Researcher: The target is a bacteriophage protein from Caballeronia, possibly just one domain of it.

Target sequence: MSLLRKKETASTAGVQFDINAIVAEAQALPKVVQRPTFRDGAVYADAIARSVGMWAYQNAAALKYQGDSVETLTAKIAEVSAQRGEQNRIATEARLAIHKEVGGFEGLHMARLAGLSPTVDPDTFARQRAAEGEAHRLGTEMNNLQPQLHAAKQHEAIKQEAAAIVAALLSVLD

Starting minibinder sequence: MSDEEYLEYFEKIYENAKRAKVEASEVEDEEEKEEIIEKLVDDAIDLFIAMIDAIEKEEKEKKKKR

Modelled complex:
Amino acid sequence: MSLLRKKETASTAGVQFDINAIVAEAQALPKVVQRPTFRDGAVYADAIARSVGMWAYQNAAALKYQGDSVETLTAKIAEVSAQRGEQNRIATEARLAIHKEVGGFEGLHMARLAGLSPTVDPDTFARQRAAEGEAHRLGTEMNNLQPQLHAAKQHEAIKQEAAAIVAALLSVLD
Amino acid sequence: MSDEEYLEYFEKIYENAKRAKVEASEVEDEEEKEEIIEKLVDDAIDLFIAMIDAIEKEEKEKKKKR
């Protein structure tokens, strides 16, 4: 599968590379840097090489990314999200069971008026607390994955720009 | 980074692209063509990273000498 074909499906990088802009920038440079250094008429090779080098430097973090792919991170976030949703469901069911056991808000109020602690099934309460704790951990995991997903998306976008740069350079210099 | 150093990296990218264009024209299987282009892009990214590392090394050495 071509990286150029993925260009149409990748998320927007916010910066679009245009070979015509590179050529125009090269033509605007002082003539001292417009010498041919390739035998095949690469008349503006110095200026184009500098522009591409500065582009690479400006995008160094995206180019150097070596983490998980967008597909892998998207799937992992979806799995963690589903696990968190199940833990929230377990916690909610346990909380509702406790609420019913104590007689709802009225039962809690009556116990407080009598100076009594409501009777709570310790296993149900433990299940509620465990689910709430796991949901919190999963939420933290999702928060940690989002910057990684953003970095992976930037990497995919910059790879597509690199492919476009190479293709455009061939069309201009050949 | 000097203009000559930029040019050296750029020339490698350009020569690799010319070679890949010839190689891709010699095969009819579209999957093989795509593999050739994908490798070209991966090699270009490696050269871009080498350029970045050279720039960063030069800037780091300038700070030490000041």

Modeller: All structures and binding outcomes here are computed predictions, and none comes from an assay.

Researcher: What happens with the binder replacements K18M, I49T and E59L?

Modeller: The modelled interaction gets weaker, and the starting design remains the parent. In the parent, binder K18 grazes target L170 and D174, binder I49 rests against target L63 and K64, and binder E59 hydrogen-bonds to target Y57. Threonine offers less nonpolar surface and leucine cannot make that bond, but the variant has no reliable placement to test either explanation.

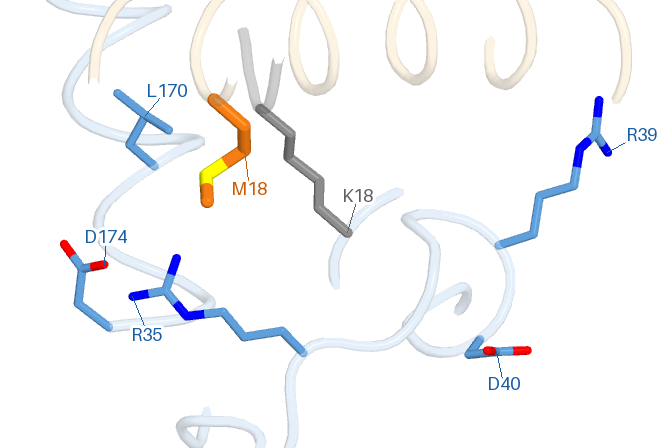
Binder K18M near target R35, R39, D40, L170 and D174, with the old side chain gray, the new one orange and target residues blue. The close-ups each come from a single predicted structure, whose polar contacts are dashed; the description keeps to bonds found in a majority of the models.

Researcher: What about E15H with E34D?

Modeller: Predicted affinity is essentially unchanged, so the parent stays. Binder position 15 makes no lasting contact as either residue. Binder E34 lies against target M1 and hydrogen-bonds to its backbone, while the shorter aspartate lets go, and binder L7 picks up target D46. The link to the target's first residue looks dispensable.

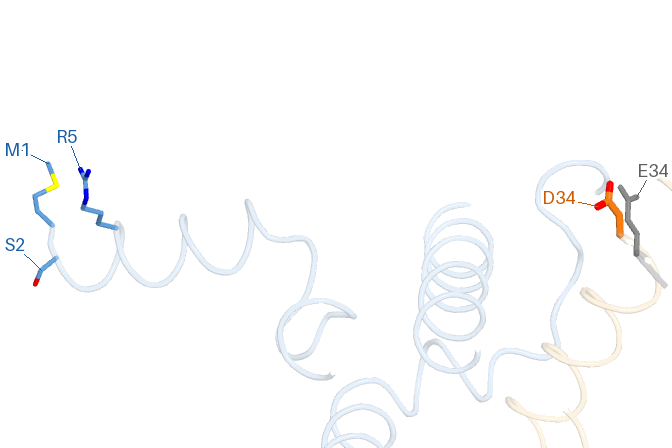
Binder E34D beside target M1, S2 and R5.

Researcher: And V41F together with F48L?

Modeller: That pair is predicted to destabilize the complex severely, and it is dropped. In the parent's second helix, V41 meets target L3 and A163, and F48 lies against target V52, W55 and A56. The variant cannot be placed with confidence. Phenylalanine may crowd the valine's site, or leucine may underfill the ring's.

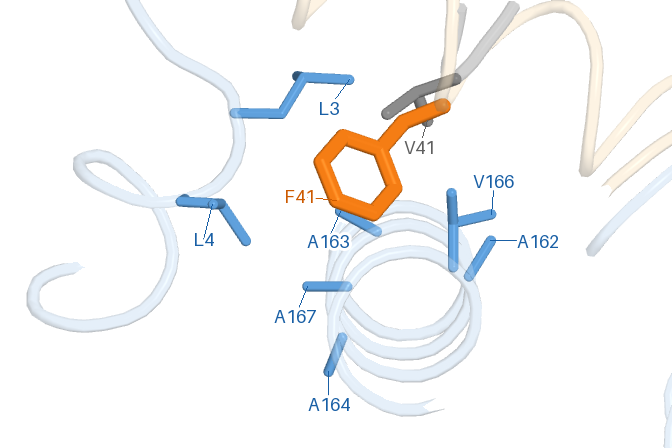
Binder V41F, overlaid on the parent's pose, with target L3, L4, A162, A163, A164, V166 and A167.

Researcher: How does a variant with L40A and L47V fare?

Modeller: Predicted affinity rises, and this becomes the parent. Binder L40 leans on target V166, a contact alanine gives up, and binder position 47 has no persistent partner before or after. Meanwhile binder Y14 gains target L170. Smaller side chains may let the binder's helices settle differently, though neither replacement can be credited alone.

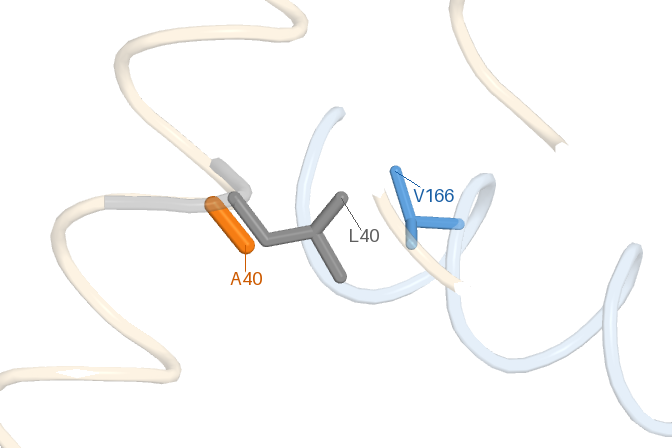
Binder L40A next to target V166.

Researcher: What do E8K, I13L and I52V do on top of that?

Modeller: The modelled interaction gets stronger, and all three pass into the new parent. Binder V52 keeps isoleucine's contacts with target A56, Y57 and A60 and adds K64. Binder position 8 loses a faint contact with target R39, and position 13 shifts its light touch from target V166 to V52 and L169.

Elsewhere, binder F48 gains target L63, A162 and I165, while binder F10 leaves target F38, and binder E4 and E11 lose salt bridges to target R39. Better burial of the F48 ring plausibly outweighs those losses.

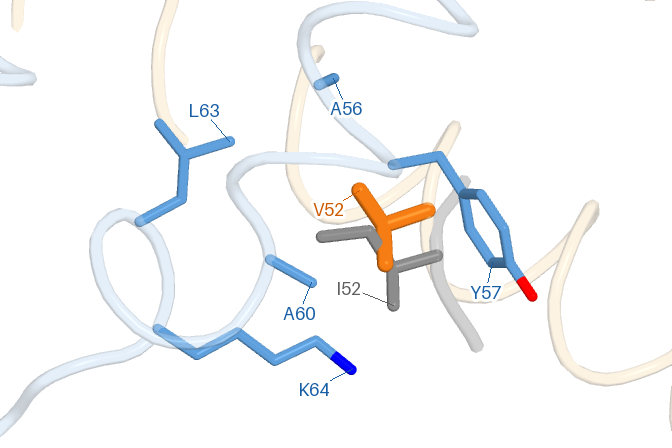
Binder I52V among target A56, Y57, A60, L63 and K64.

Researcher: Suppose the binder takes I45P and V52I.

Modeller: The combination is computed to be strongly unfavorable and is not kept. Binder I45 spans target L63, K159 and A162, but proline retains only K159. Isoleucine at binder position 52 holds only target A60, and the whole binder shifts. Proline lacks the backbone hydrogen a helix needs, making it the likelier cause, especially as earlier parents accommodate I52.

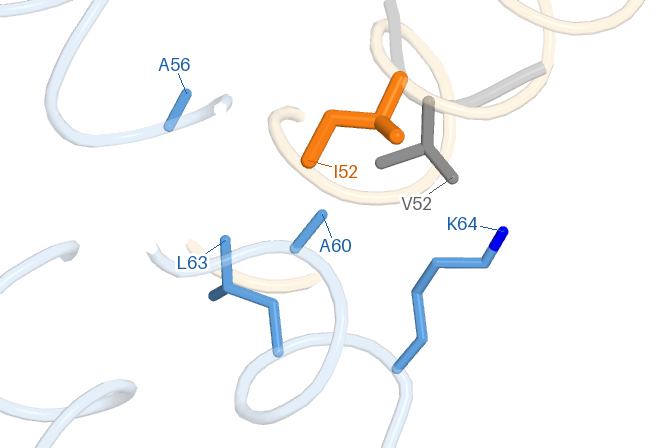
Binder V52I with target A56, A60, L63 and K64, the parent overlaid on the variant's pose.

Researcher: What comes of Y6I, D42S and I49L?

Modeller: Predicted affinity falls sharply, so the parent stands. Binder Y6 lies along target A49, R50 and G53, and isoleucine fails to reach G53. Serine at binder position 42 gives up aspartate's salt bridge to target K159. Binder L49 still meets target L63 and K64, although binder D53 loses its salt bridge to that lysine. Several of these losses could contribute.

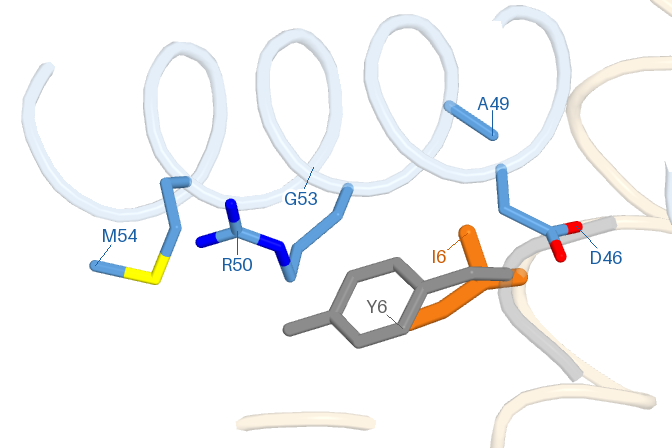
Binder Y6I facing target D46, A49, R50, G53 and M54.

Researcher: How about I45S and F48Y?

Modeller: The modelled interaction gets much weaker, and the variant is set aside with no dependable binding position. In the parent, I45 and F48 share a largely nonpolar patch that includes target L63 and A162, with F48 extending to target V52, W55, A56 and I165. Each replacement brings a hydroxyl, which is probably costly to bury there, and serine also removes bulk.

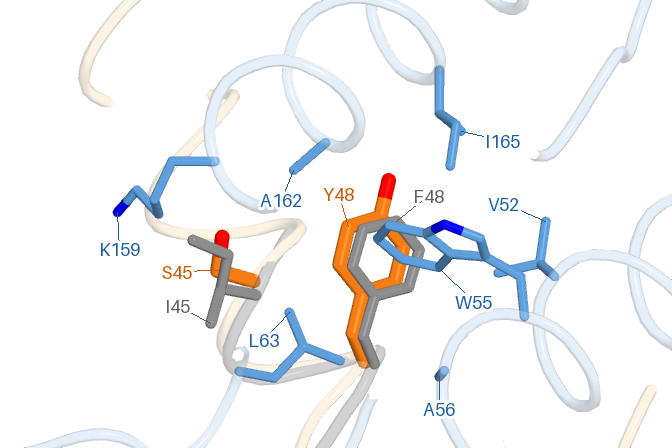
Binder F48Y and I45S with target V52, W55, A56, L63, K159, A162 and I165.

Researcher: What is the prediction for L13F, A17G and I49R?

Modeller: They are predicted to destabilize the complex greatly, and none is retained. Binder F13 presses on target L169, which leucine only brushes, and binder R49 keeps target L63 and K64 while adding hydrogen bonds to the backbone of target L63 and Y65. Glycine at binder position 17, however, loosens alanine's contact with target L170. The new contacts do not explain the drop; glycine's poor helix propensity or the cost of partly burying arginine might.

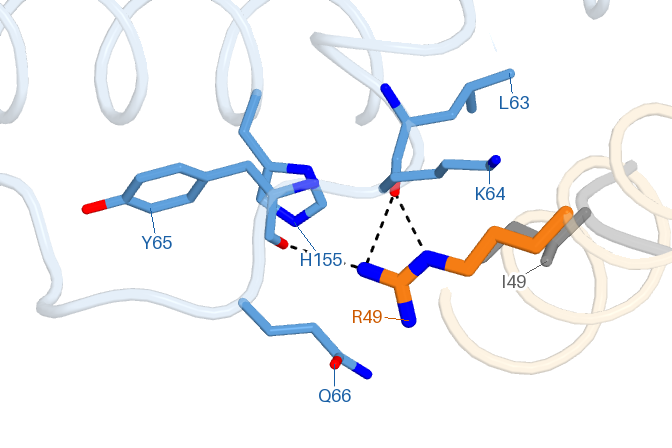
Binder I49R near target L63, K64, Y65, Q66 and H155.

Researcher: And if the replacements are F10Y, E11D and I55Q?

Modeller: Predicted affinity holds about level, and the parent is unchanged. Binder Y10 meets target A45, I48, A49 and L169 just as phenylalanine does, so this site seems to tolerate a hydroxyl. Binder position 11 stays out of regular contact. Binder Q55 keeps isoleucine's contact with target Y57 and adds a hydrogen bond to the target G53 backbone, without a net benefit.

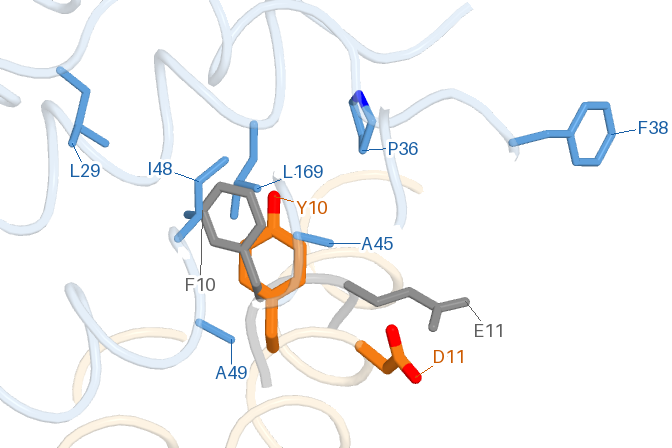
Binder F10Y and E11D with target L29, P36, F38, A45, I48, A49 and L169.

Researcher: What follows from E11F, L13D and D53E?

Modeller: The modelled interaction is about as strong as before, and the parent stays. Binder F11 only skims target A45, and binder D13, like leucine, only skims target L169. Binder E53 loses aspartate's salt bridge to target K64, keeping a faint contact. That bridge appears expendable here, perhaps because binder E56 also pairs with the lysine.

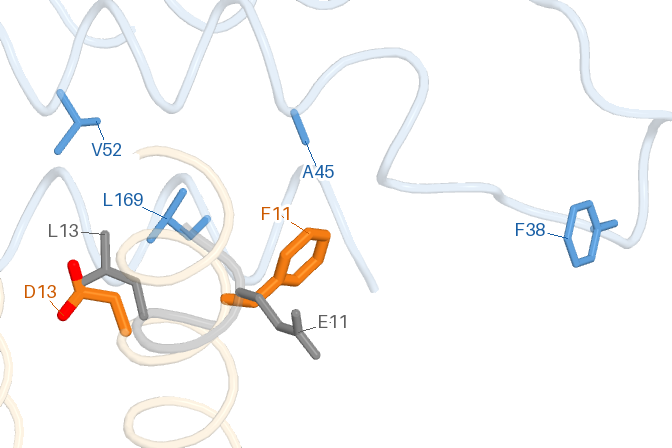
Binder E11F and L13D with target F38, A45, V52 and L169.

Researcher: What about Y6I paired with L13M?

Modeller: This pair is computed to be highly unfavorable and is discarded. Binder M13 sits more firmly on target L169 than leucine does, but binder I6 keeps only target A49, losing R50 and G53. Binder M51 also leaves target G53. Both variants containing Y6I fall steeply, which suggests that tyrosine's long, flat ring matters over this glycine, although Y6I never appears alone.

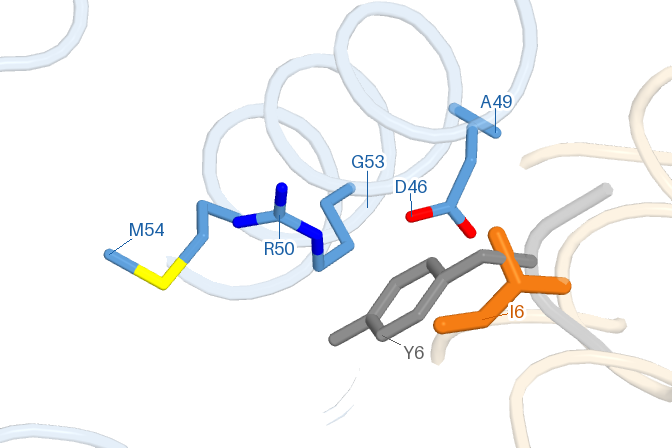
Binder Y6I alongside target D46, A49, R50, G53 and M54.

Researcher: Do Y9F and E58D make a difference?

Modeller: Predicted affinity hardly moves, so neither is adopted. One removes a hydroxyl and the other shortens an acidic side chain, at binder positions that do not consistently touch the target before or after.

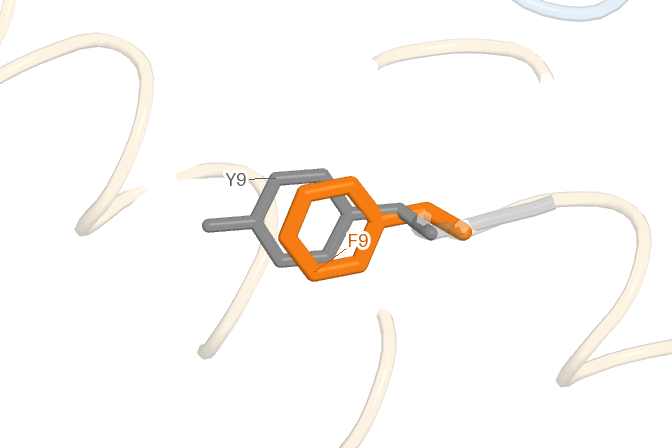
Binder Y9F, with no target residue close enough to be drawn.

Researcher: How do E11R and E38N turn out?

Modeller: They are computed to be roughly neutral, and the parent carries on. Reversing the charge at binder position 11 creates no lasting contact. Asparagine at binder position 38 loses only glutamate's glancing contact with target K159, which seems to contribute little.

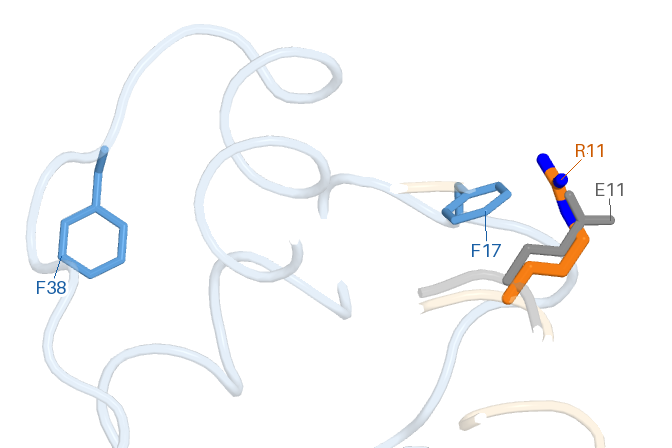
Binder E11R near target F17 and F38.

Researcher: What happens with E56L and E59Q?

Modeller: The modelled interaction gets weaker, and the pair is left behind. Binder L56 keeps glutamate's contact with target Y57 but cannot form its salt bridge to target K64. Binder Q59 turns a marginal contact with target Y57 into a closer, hydrogen-bonded one. That apparently does not make up for the lost charge pair.

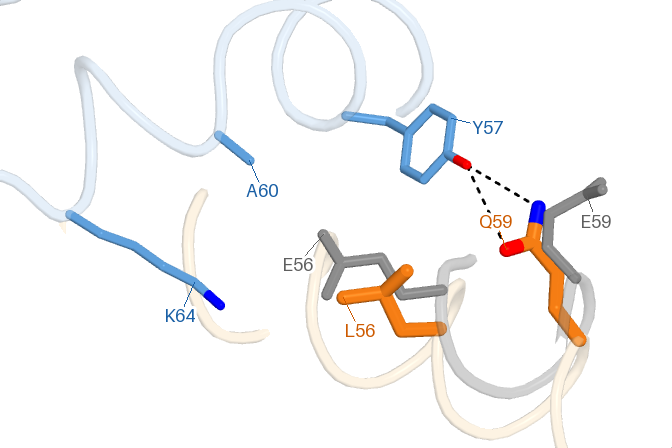
Binder E56L and E59Q with target Y57, A60 and K64.

Researcher: What if Y6W, L7W and V52W go in together?

Modeller: Predicted affinity falls a long way, and the parent is retained. Its Y6 covers target A49, R50 and G53, its L7 meets target A45 and D46, and its V52 nestles by target A56, Y57, A60 and K64. Alanines and glycine let helices approach closely, so tryptophans may wedge them apart, but the variant's placement is too uncertain to say where.

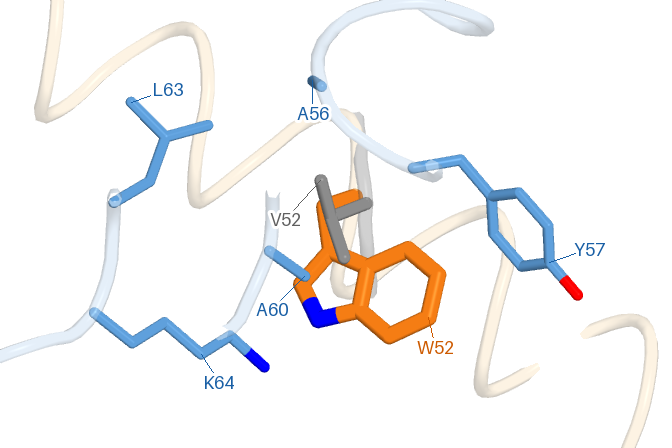
Binder V52W against target A56, Y57, A60, L63 and K64.

Researcher: And A24L with E58D?

Modeller: These are predicted to stabilize the complex, and the variant becomes the parent. Binder L24 just reaches target L170, which alanine does not, while binder A17 and K21 stop resting against that leucine. Binder position 58 remains clear of the target. Since E58D makes no difference alongside Y9F, A24L is the likelier contributor, though so light a contact hardly explains the gain.

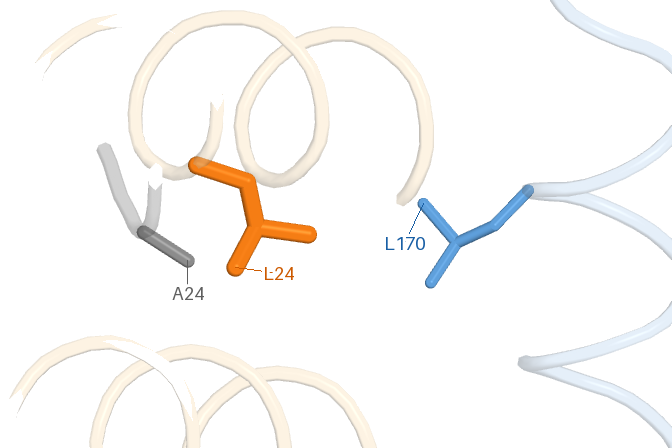
Binder A24L beside target L170.

Researcher: What is the effect of V41M, I45K and M51S?

Modeller: The modelled interaction gets far weaker, with no trustworthy arrangement of the complex, and the variant is dropped. In the parent, V41 fits against target A162, A163 and V166, I45 against target L63, K159 and A162, and M51 against target V52 and G53. Methionine may be too long, lysine brings a positive charge near target K159, and serine removes nonpolar surface. Any of these could be responsible.

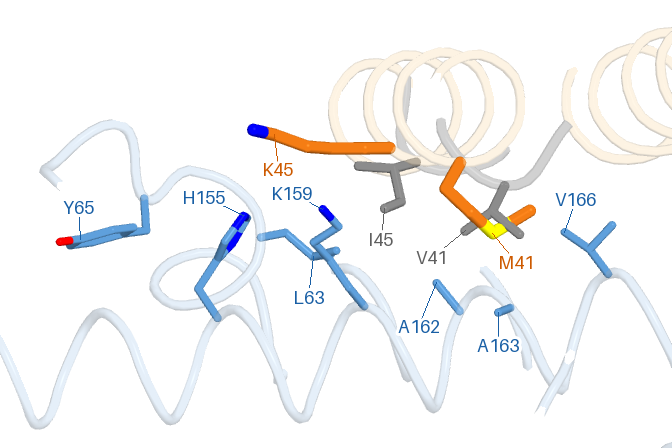
Binder V41M and I45K with target L63, Y65, H155, K159, A162, A163 and V166.

Researcher: How does V41A with E56D compare?

Modeller: Predicted affinity falls steeply, so the parent stays. Binder A41 keeps target A163 but loses A162 and V166. Binder D56 hydrogen-bonds to target Y57 but lacks glutamate's salt bridge to target K64. Binder K21 also loses its hydrogen bonds to the backbone of target L170 and L173. Both shortened side chains seem to fall short of their partners, and their shares cannot be separated.

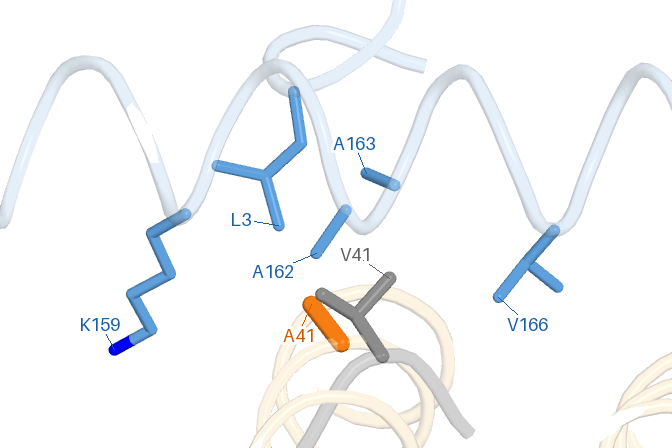
Binder V41A with target L3, K159, A162, A163 and V166.

Researcher: Which design comes out best overall?

Modeller: The one carrying E8K, I13L, A24L, L40A, L47V, I52V and E58D. Its predicted affinity is far higher than the starting design's, and its interface is modelled with confidence.

Final sequence: MSDEEYLKYFEKLYENAKRAKVELSEVEDEEEKEEIIEKAVDDAIDVFIAMVDAIEKDEKEKKKKR

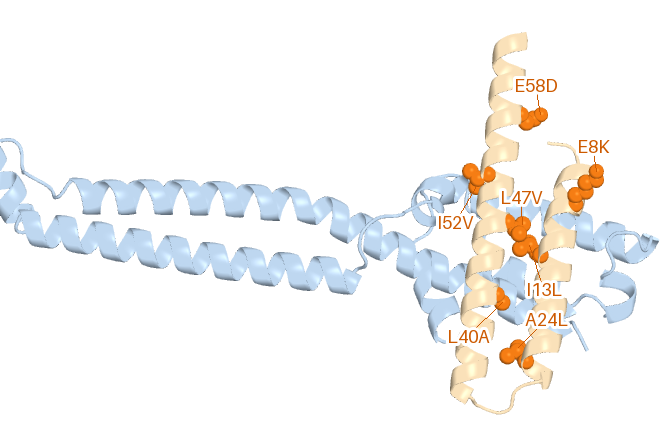
The whole final complex, with the target pale blue, the binder pale orange and the side chains that differ from the start as orange spheres.

Researcher: What does this target want from a binder?

Modeller: The predictions favor closely fitted nonpolar side chains along the binder's second helix. These are valine at 41 against target A162, A163 and V166, isoleucines at 45 and 49 around target L63, phenylalanine at 48 between target V52, W55, L63 and I165, and valine at 52 by target A56 and A60. On the first helix, they favor tyrosine at 6 over target A49, R50 and G53, and phenylalanine or tyrosine at 10 against target I48 and L169.

At the edges, the preferred design pairs binder E56 with target K64 and binder D3 with target R50, and binder K21 hydrogen-bonds to the backbone of target L170 and L173. Binder positions 9, 11, 15, 34, 38 and 58 appear tolerant.

Because the replacements come in groups, the cautions are inferences. The predictions argue against resizing binder V41, putting proline or polar residues at 45, replacing F48, I49 or Y6, crowding the interface with tryptophans, and giving up the E56 salt bridge.